Scientist: The binder covers a helix rich in charged residues and a nearby loop on a dienelactone hydrolase family protein from Bacillaceae. It is an antibody Fv, numbered sequentially along each chain.

The target is: MMKNHNMAIVLVHEIYGVNEHMKYMKEILSKLGIDIICPNLLHKEIPYSYSEEEFAYENFTQNVGFEKGVQQINQVIAELKQQYRRVGVIGFSIGATIAWLCGENKICDFVIGCYGSRIRDFERMSYSYVH

The starting design is: VH: EVKLQQSGAELARPGTSVKLSCKASGYTYTSAYFQWIKQRPGQGLEWIGAVSPYDGDTRFSQKFKGKATLTADKSSSTAYMQLSSLSSEDSAVYFCARTRYDIVVYDGDFLAYWGQGTSVTVSA VL: DIVMTQSQKFMSTSIGDRVSITCKASQNVYYFLAWYQQKPGQSPKLLIYSASNRYTGVPDRFIGSESGTDFTLTISNMQSEDLADYFCQQSFSSLRAFGAGTKLELK

Predicted complex (target, then binder):
Amino acid sequence: MMKNHNMAIVLVHEIYGVNEHMKYMKEILSKLGIDIICPNLLHKEIPYSYSEEEFAYENFTQNVGFEKGVQQINQVIAELKQQYRRVGVIGFSIGATIAWLCGENKICDFVIGCYGSRIRDFERMSYSYVH
Amino acid sequence: EVKLQQSGAELARPGTSVKLSCKASGYTYTSAYFQWIKQRPGQGLEWIGAVSPYDGDTRFSQKFKGKATLTADKSSSTAYMQLSSLSSEDSAVYFCARTRYDIVVYDGDFLAYWGQGTSVTVSA
Amino acid sequence: DIVMTQSQKFMSTSIGDRVSITCKASQNVYYFLAWYQQKPGQSPKLLIYSASNRYTGVPDRFIGSESGTDFTLTISNMQSEDLADYFCQQSFSSLRAFGAGTKLELK
Repeated sequence: MMKNHNMAIVLVHEIYGVNEHMKYMKEILSKLGIDIICPNLLHKEIPYSYSEEEFAYENFTQNVGFEKGVQQINQVIAELKQQYRRVGVIGFSIGATIAWLCGENKICDFVIGCYGSRIRDFERMSYSYVH
Repeated sequence: EVKLQQSGAELARPGTSVKLSCKASGYTYTSAYFQWIKQRPGQGLEWIGAVSPYDGDTRFSQKFKGKATLTADKSSSTAYMQLSSLSSEDSAVYFCARTRYDIVVYDGDFLAYWGQGTSVTVSA
Repeated sequence: DIVMTQSQKFMSTSIGDRVSITCKASQNVYYFLAWYQQKPGQSPKLLIYSASNRYTGVPDRFIGSESGTDFTLTISNMQSEDLADYFCQQSFSSLRAFGAGTKLELK
């Protein structure tokens, strides 16, 4: 980074990985002039499809877990805090739980959790805010 | 230094199969997929599919389902593509490519690294 | 599969010209679009990622831009070494796709 930026946001993806939904969210938020980072906690370049939900869930619980997920996201937040005045975290479904847990250590400036039965369809989302 | 080294040129008869390889070296860390691209003489690039060296997951363009089989060997950092039931339309240069994958600072799916290409010629 | 359309297969240009190559996606791919340059007998080389970001070592005269599903690679002050084939590629979908390519030629 050649210059400090005002705000960055870390997106925490669902059990599927960095899919079209996460890419869409990154696009939408980037149009607000905010730098968006979406770390891939699955180490899986091509995400699970929604039809692979059971495999995605098993992979998360067995190979990722909340502890490792929180650790990875906290490391990203700490690095971004050196470059940005404010750093927020937005998590989706299981990623919302990770975002919430990251908020408890108070390094980030805000946390938003997005919960809903059809987040990929953007029909309905519920939000929680933590500062 | 990241390098993708592809196997040598193939000459094959119609109806047979060939197996191409792509060996990666110089990656510090990677579960990035090996992606495969076809280019016929004087033609553009066609994405064939991709294979994960991590879990063996594969994705295929609809056009290449049933034509290409993709595998990867994690221990040798090598991916393989088998082309079956060869015809003259399969005569092309085949590239492997990979992204500059970074789990912590992910900034897009783009093919930064390309192999030198493998020429496959199918003739009667 | 998402289809990427490069409507012009060939474009004639002159050294020093400003040249714009277009690519249209069959659906939104947002900024998950890359441009590649390929010279005869060589592998493709990444030029632009995320629609508008130049890859390491790419000259400033290469400019990527987007409007909806329309993407443009502009070469300001075209040089002789820029005579090549240019391909767009989307990475929004897990099934990637390339455009058919545009060849720049001298008039």

Colleague: All the structures and binding effects here are computed, and would need experiments to confirm them. The light chain lies against the target helix around Lys23 and Glu27, while the heavy chain surrounds the target loop from His43 to Pro47. Each step is compared with the template, the best design so far.

Scientist: What happens with heavy-chain p.Ala32Ser/light-chain p.Phe92Tyr?

Colleague: The pair is expected to hurt. In CDR-H1, Ala32 only grazes target Glu45, whereas serine hydrogen-bonds to it. In CDR-L3, tyrosine keeps phenylalanine's packing on target Glu20 and Lys23 and its backbone hydrogen bond to Lys23. These contacts don't explain the decline, and neither replacement can be singled out.

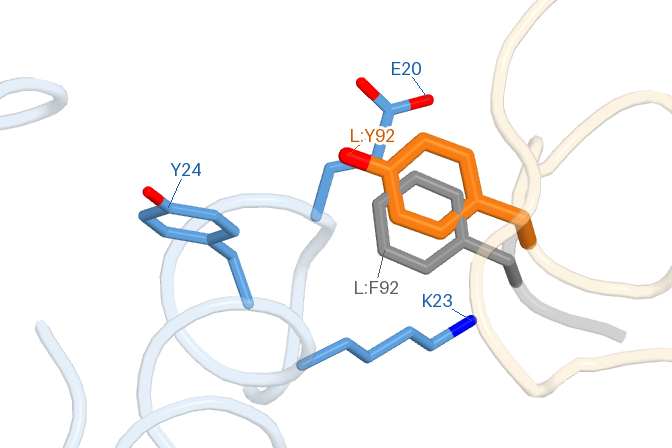
Light-chain p.Phe92Tyr near target Glu20, Lys23 and Tyr24, with the old side chain gray, the new one orange and target residues blue. These views use one predicted model apiece and draw its polar contacts as dashes; the text follows the consensus of the predictions, so the two can differ.

Scientist: And heavy-chain p.Ile103Val?

Colleague: The calculation sees little difference. Both side chains rest against target His43 from CDR-H3, so isoleucine's extra carbon seems dispensable here. The template stays.

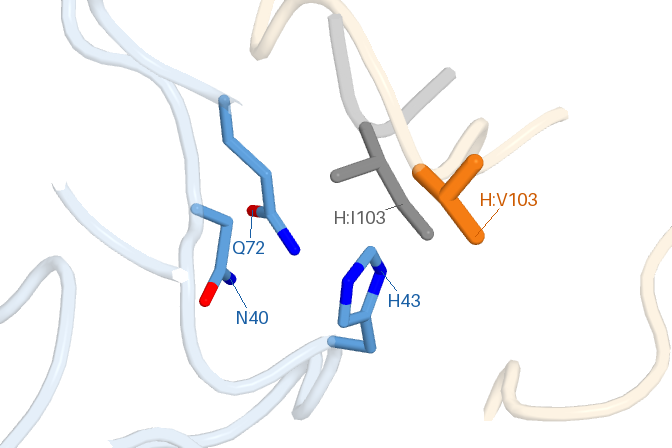
Heavy-chain p.Ile103Val with target Asn40, His43 and Gln72.

Scientist: How about light-chain p.Arg96Lys?

Colleague: It performs about the same in silico. Lysine gives up this CDR-L3 arginine's salt bridge to target Glu45 and remains near the like charge of target Lys23. That bridge apparently contributes little overall.

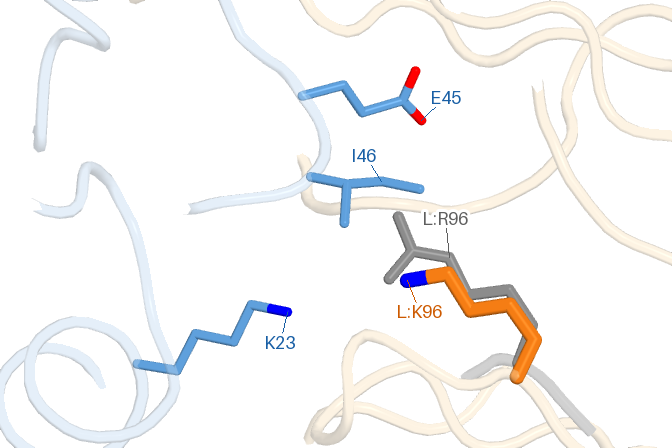
Light-chain p.Arg96Lys with target Lys23, Glu45 and Ile46.

Scientist: What does heavy-chain p.Thr99Val do?

Colleague: Predicted binding is essentially unchanged. Swapping a hydroxyl for a methyl in CDR-H3 removes the hydrogen bond to target Glu45 but preserves the packing against it. Heavy-chain Tyr101 also loses its hydrogen bond to target Asn40. The hydroxyl looks optional, though the template keeps threonine.

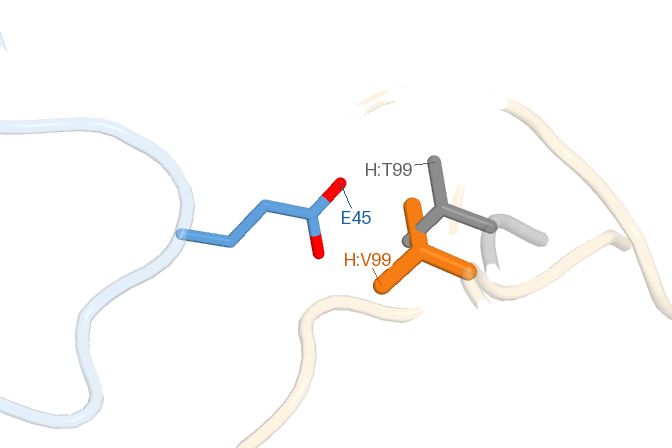
Heavy-chain p.Thr99Val beside target Glu45.

Scientist: What about heavy-chain p.Ser31Leu/light-chain p.Tyr30Asn?

Colleague: That design is expected to be a weaker binder. Ser31 in CDR-H1 hydrogen-bonds to the backbone of target His43, while leucine finds no lasting contact. Tyr30 in CDR-L1 lies against target Tyr24 and Glu27. The smaller asparagine retains Glu27 and hydrogen-bonds to the Lys23 backbone, but leaves Tyr24. Light-chain Arg96 also loses its salt bridge. Either the missing polar anchor or the reduced aromatic cover could be responsible.

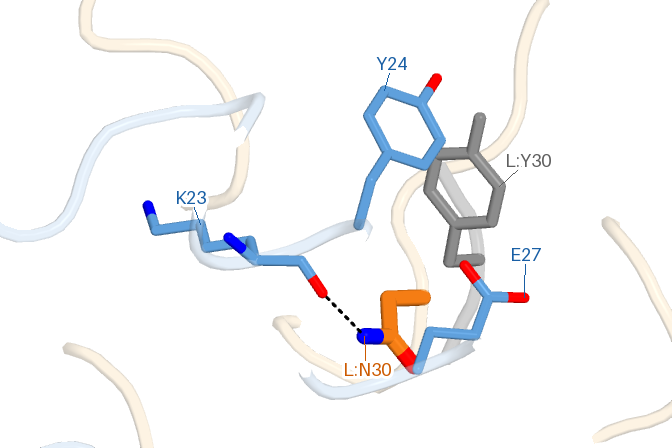
Light-chain p.Tyr30Asn with target Lys23, Tyr24 and Glu27.

Scientist: And heavy-chain p.Tyr29Arg/light-chain p.Phe92Tyr?

Colleague: This combination underperforms in silico. Tyr29 in CDR-H1 hydrogen-bonds to target His43, and arginine settles on no partner. Light-chain Tyr92 again keeps phenylalanine's contacts. The lost bond is a plausible cause, but Tyr92 appears in both this pair and the earlier disfavored one, so it may contribute.

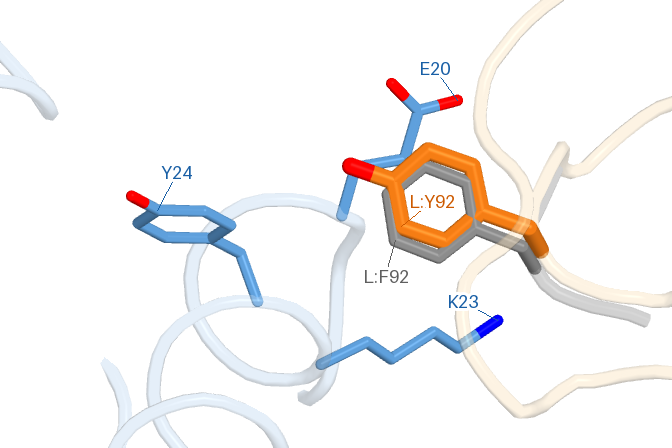
Light-chain p.Phe92Tyr with target Glu20, Lys23 and Tyr24.

Scientist: How does heavy-chain p.Asp57Glu fare?

Colleague: It is strongly disfavored by the calculation. Asp57 in CDR-H2 forms a salt bridge with target Lys44, close to the like charge of target Glu52. With glutamate, the model cannot place the binder reliably, so there are no trustworthy contacts to explain the drop. Preserving charge is evidently no guarantee.

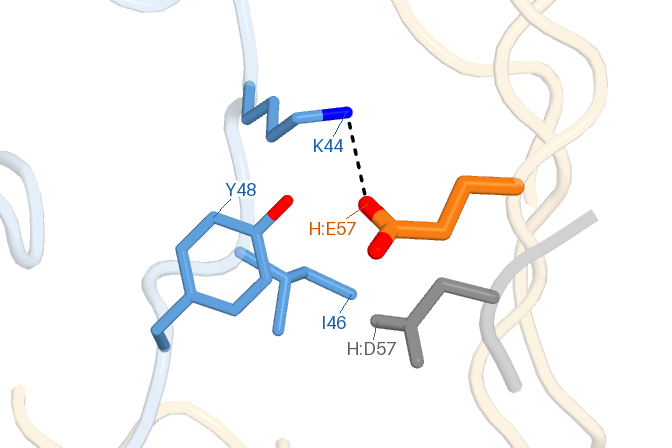
Heavy-chain p.Asp57Glu with target Lys44, Ile46 and Tyr48.

Scientist: What comes of light-chain p.Ser91Thr?

Colleague: It is expected to help, and becomes the template. Both residues bond to target Lys23 through their CDR-L3 backbone, so the added methyl may act indirectly, perhaps by steadying the loop. Heavy-chain Tyr54 now packs on target His43, and light-chain Arg96 loses its salt bridge. Acidic pairings also disappear, between heavy-chain Asp57 and target Glu52 and between light-chain Glu66 and target Glu27.

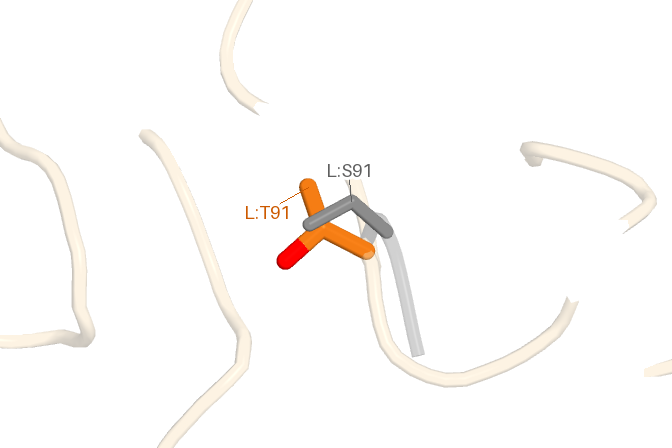
Light-chain p.Ser91Thr, with no target residue near enough to be drawn.

Scientist: On that template, what about light-chain p.Phe92Ile?

Colleague: The calculation disfavors it. Isoleucine keeps the packing on target Glu20 and the backbone bond to Lys23, but no longer lies against that lysine. Heavy-chain Tyr106 picks up packing there, apparently without compensating. A flat ring probably covers lysine's long hydrocarbon stem better than a branched side chain does.

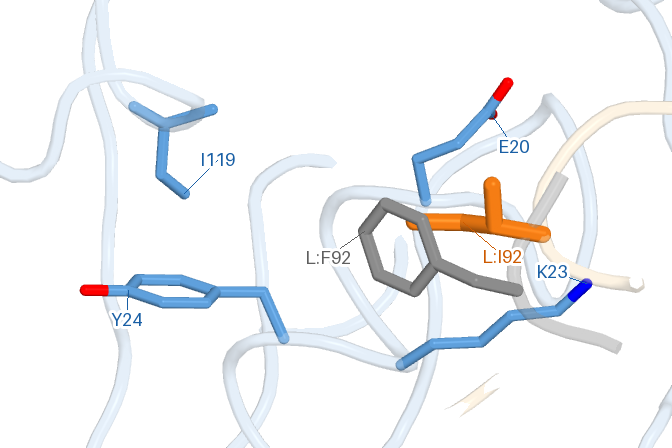
Light-chain p.Phe92Ile with target Glu20, Lys23 and Tyr24.

Scientist: And heavy-chain p.Thr99Ile?

Colleague: This one outperforms the template in silico and takes its place. Threonine's hydrogen bond to target Glu45 gives way to packing. Heavy-chain Ser31 and Tyr101 gain bonds to the backbones of target His43 and Asn40, respectively. Heavy-chain Tyr54 and Ile103 leave His43, with Ile103 gaining contact with target Pro39. Since valine was neutral on the earlier template, the benefit may come from isoleucine's extra bulk rather than from shedding the hydroxyl.

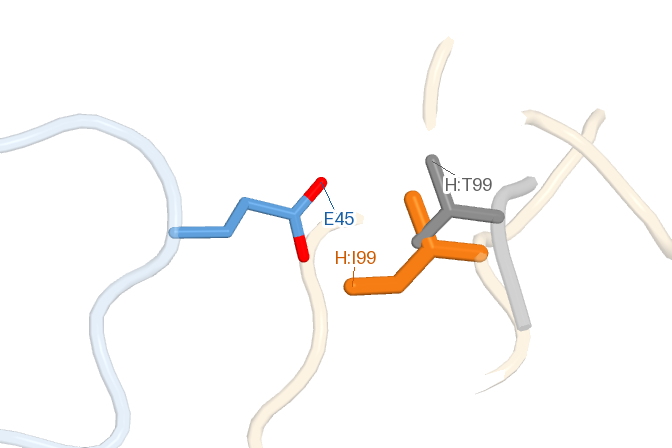
Heavy-chain p.Thr99Ile beside target Glu45.

Scientist: What is the effect of heavy-chain p.Asp109Asn?

Colleague: It is expected to hurt badly. Asp109 in CDR-H3 forms a salt bridge with target Lys23, which the similarly sized but neutral asparagine hardly reaches. Light-chain Arg96 regains its bridge to target Glu45 without rescuing the design. The negative charge facing Lys23 therefore seems central.

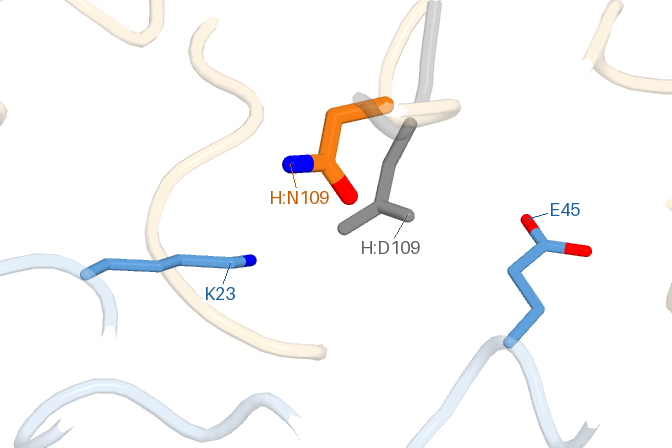
Heavy-chain p.Asp109Asn with target Lys23 and Glu45.

Scientist: How about heavy-chain p.Tyr101Arg?

Colleague: A much weaker binder is expected. This CDR-H3 tyrosine hydrogen-bonds to the backbone of target Asn40, whereas arginine only brushes target His43. The binder shifts, and heavy-chain Ile103 comes off target Pro39. The rigid ring may brace the loop in a way that a flexible, charged side chain cannot.

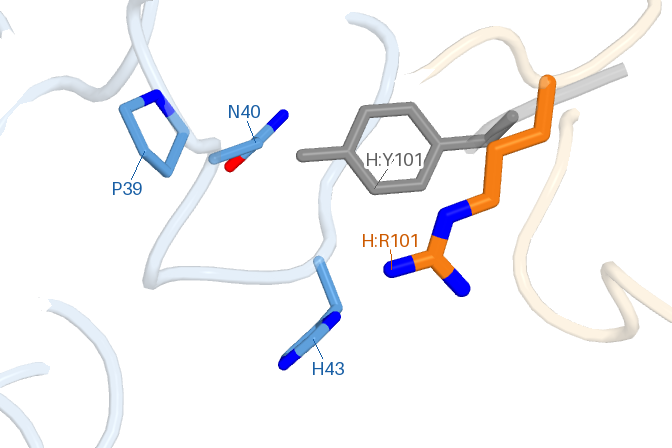
Heavy-chain p.Tyr101Arg with target Pro39, Asn40 and His43.

Scientist: And heavy-chain p.Arg59Phe/p.Ile103Val?

Colleague: The pair is favored by the calculation and becomes the template. Arg59 in CDR-H2 packs on target Ile46, bonds to the Pro47 backbone and forms a salt bridge with Glu52, but sits near positive Lys44. Phenylalanine keeps only the Ile46 packing. Heavy-chain Val103, like isoleucine, touches target Pro39 and Val76.

Elsewhere, light-chain Ser94 gains packing on target Ile46, and light-chain Arg96 bonds to the target Glu45 backbone. Heavy-chain Ser31 and Tyr33 lose hydrogen bonds, and heavy-chain Asp102 approaches the like charge of target Glu79. Relieving repulsion while covering Ile46 could explain the gain, but valine was tested alone only in a different setting, so the credit stays with the pair.

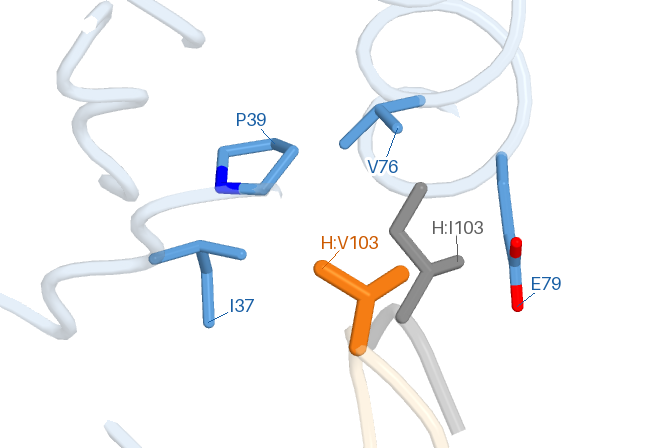
Heavy-chain p.Ile103Val with target Ile37, Pro39, Val76 and Glu79.

Scientist: What about heavy-chain p.Asp57Tyr?

Colleague: It is expected neither to help nor to hurt, so the template stays. Tyrosine packs on target Ile46, while both this position and heavy-chain Asp55 lose their salt bridges to target Lys44. Packing may offset that loss. Neither bulk nor charge alone, then, explains the earlier glutamate result.

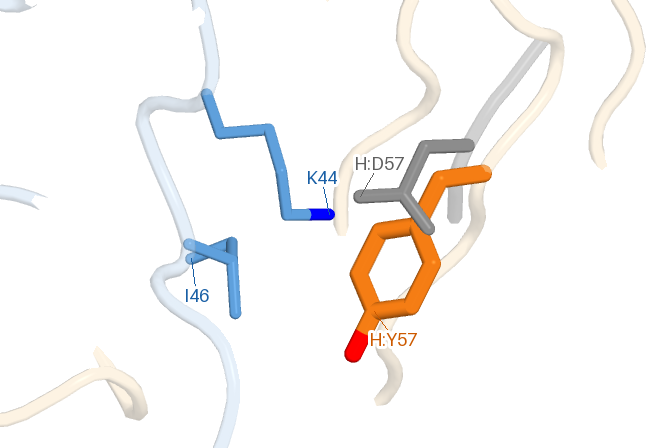
Heavy-chain p.Asp57Tyr with target Lys44 and Ile46.

Scientist: Which design comes out best overall?

Colleague: The one carrying light-chain p.Ser91Thr and heavy-chain p.Arg59Phe/p.Thr99Ile/p.Ile103Val. It far outperforms the start in silico, with a confidently modelled interface.

Its sequence is: VH: EVKLQQSGAELARPGTSVKLSCKASGYTYTSAYFQWIKQRPGQGLEWIGAVSPYDGDTFFSQKFKGKATLTADKSSSTAYMQLSSLSSEDSAVYFCARIRYDVVVYDGDFLAYWGQGTSVTVSA VL: DIVMTQSQKFMSTSIGDRVSITCKASQNVYYFLAWYQQKPGQSPKLLIYSASNRYTGVPDRFIGSESGTDFTLTISNMQSEDLADYFCQQTFSSLRAFGAGTKLELK

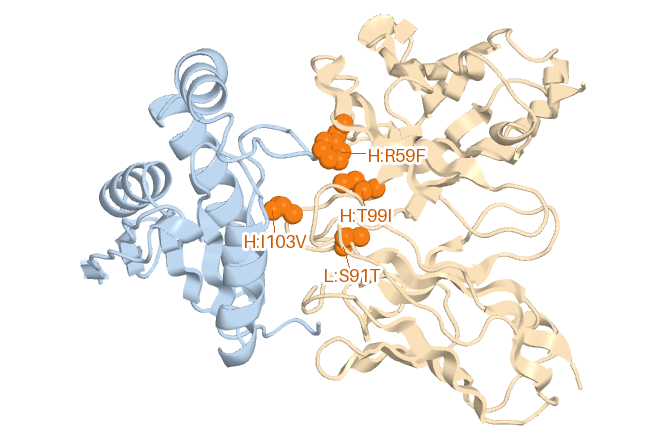
The final complex, with the target pale blue, the binder pale orange and side chains that differ from the start as orange spheres.

Scientist: So what does this target want from a binder?

Colleague: On the target helix, the predictions favor meeting Lys23 with a negative charge at heavy-chain 109, a phenylalanine ring at light-chain 92 and threonine at light-chain 91. Light-chain Tyr30, Tyr31 and Phe32 provide further aromatic cover.

On the target loop, they favor isoleucine at heavy-chain 99 against Glu45, tyrosine at heavy-chain 101 and, as a pair, heavy-chain Phe59 on Ile46 with Val103 on Pro39 and Val76. Heavy-chain Tyr33 and Gln35 hold Glu45, while Asp55 and Asp57 pair with Lys44, although tyrosine at 57 does about as well.

Above all, they argue against neutralizing heavy-chain Asp109, putting arginine at heavy-chain 101 or lengthening heavy-chain Asp57 to glutamate.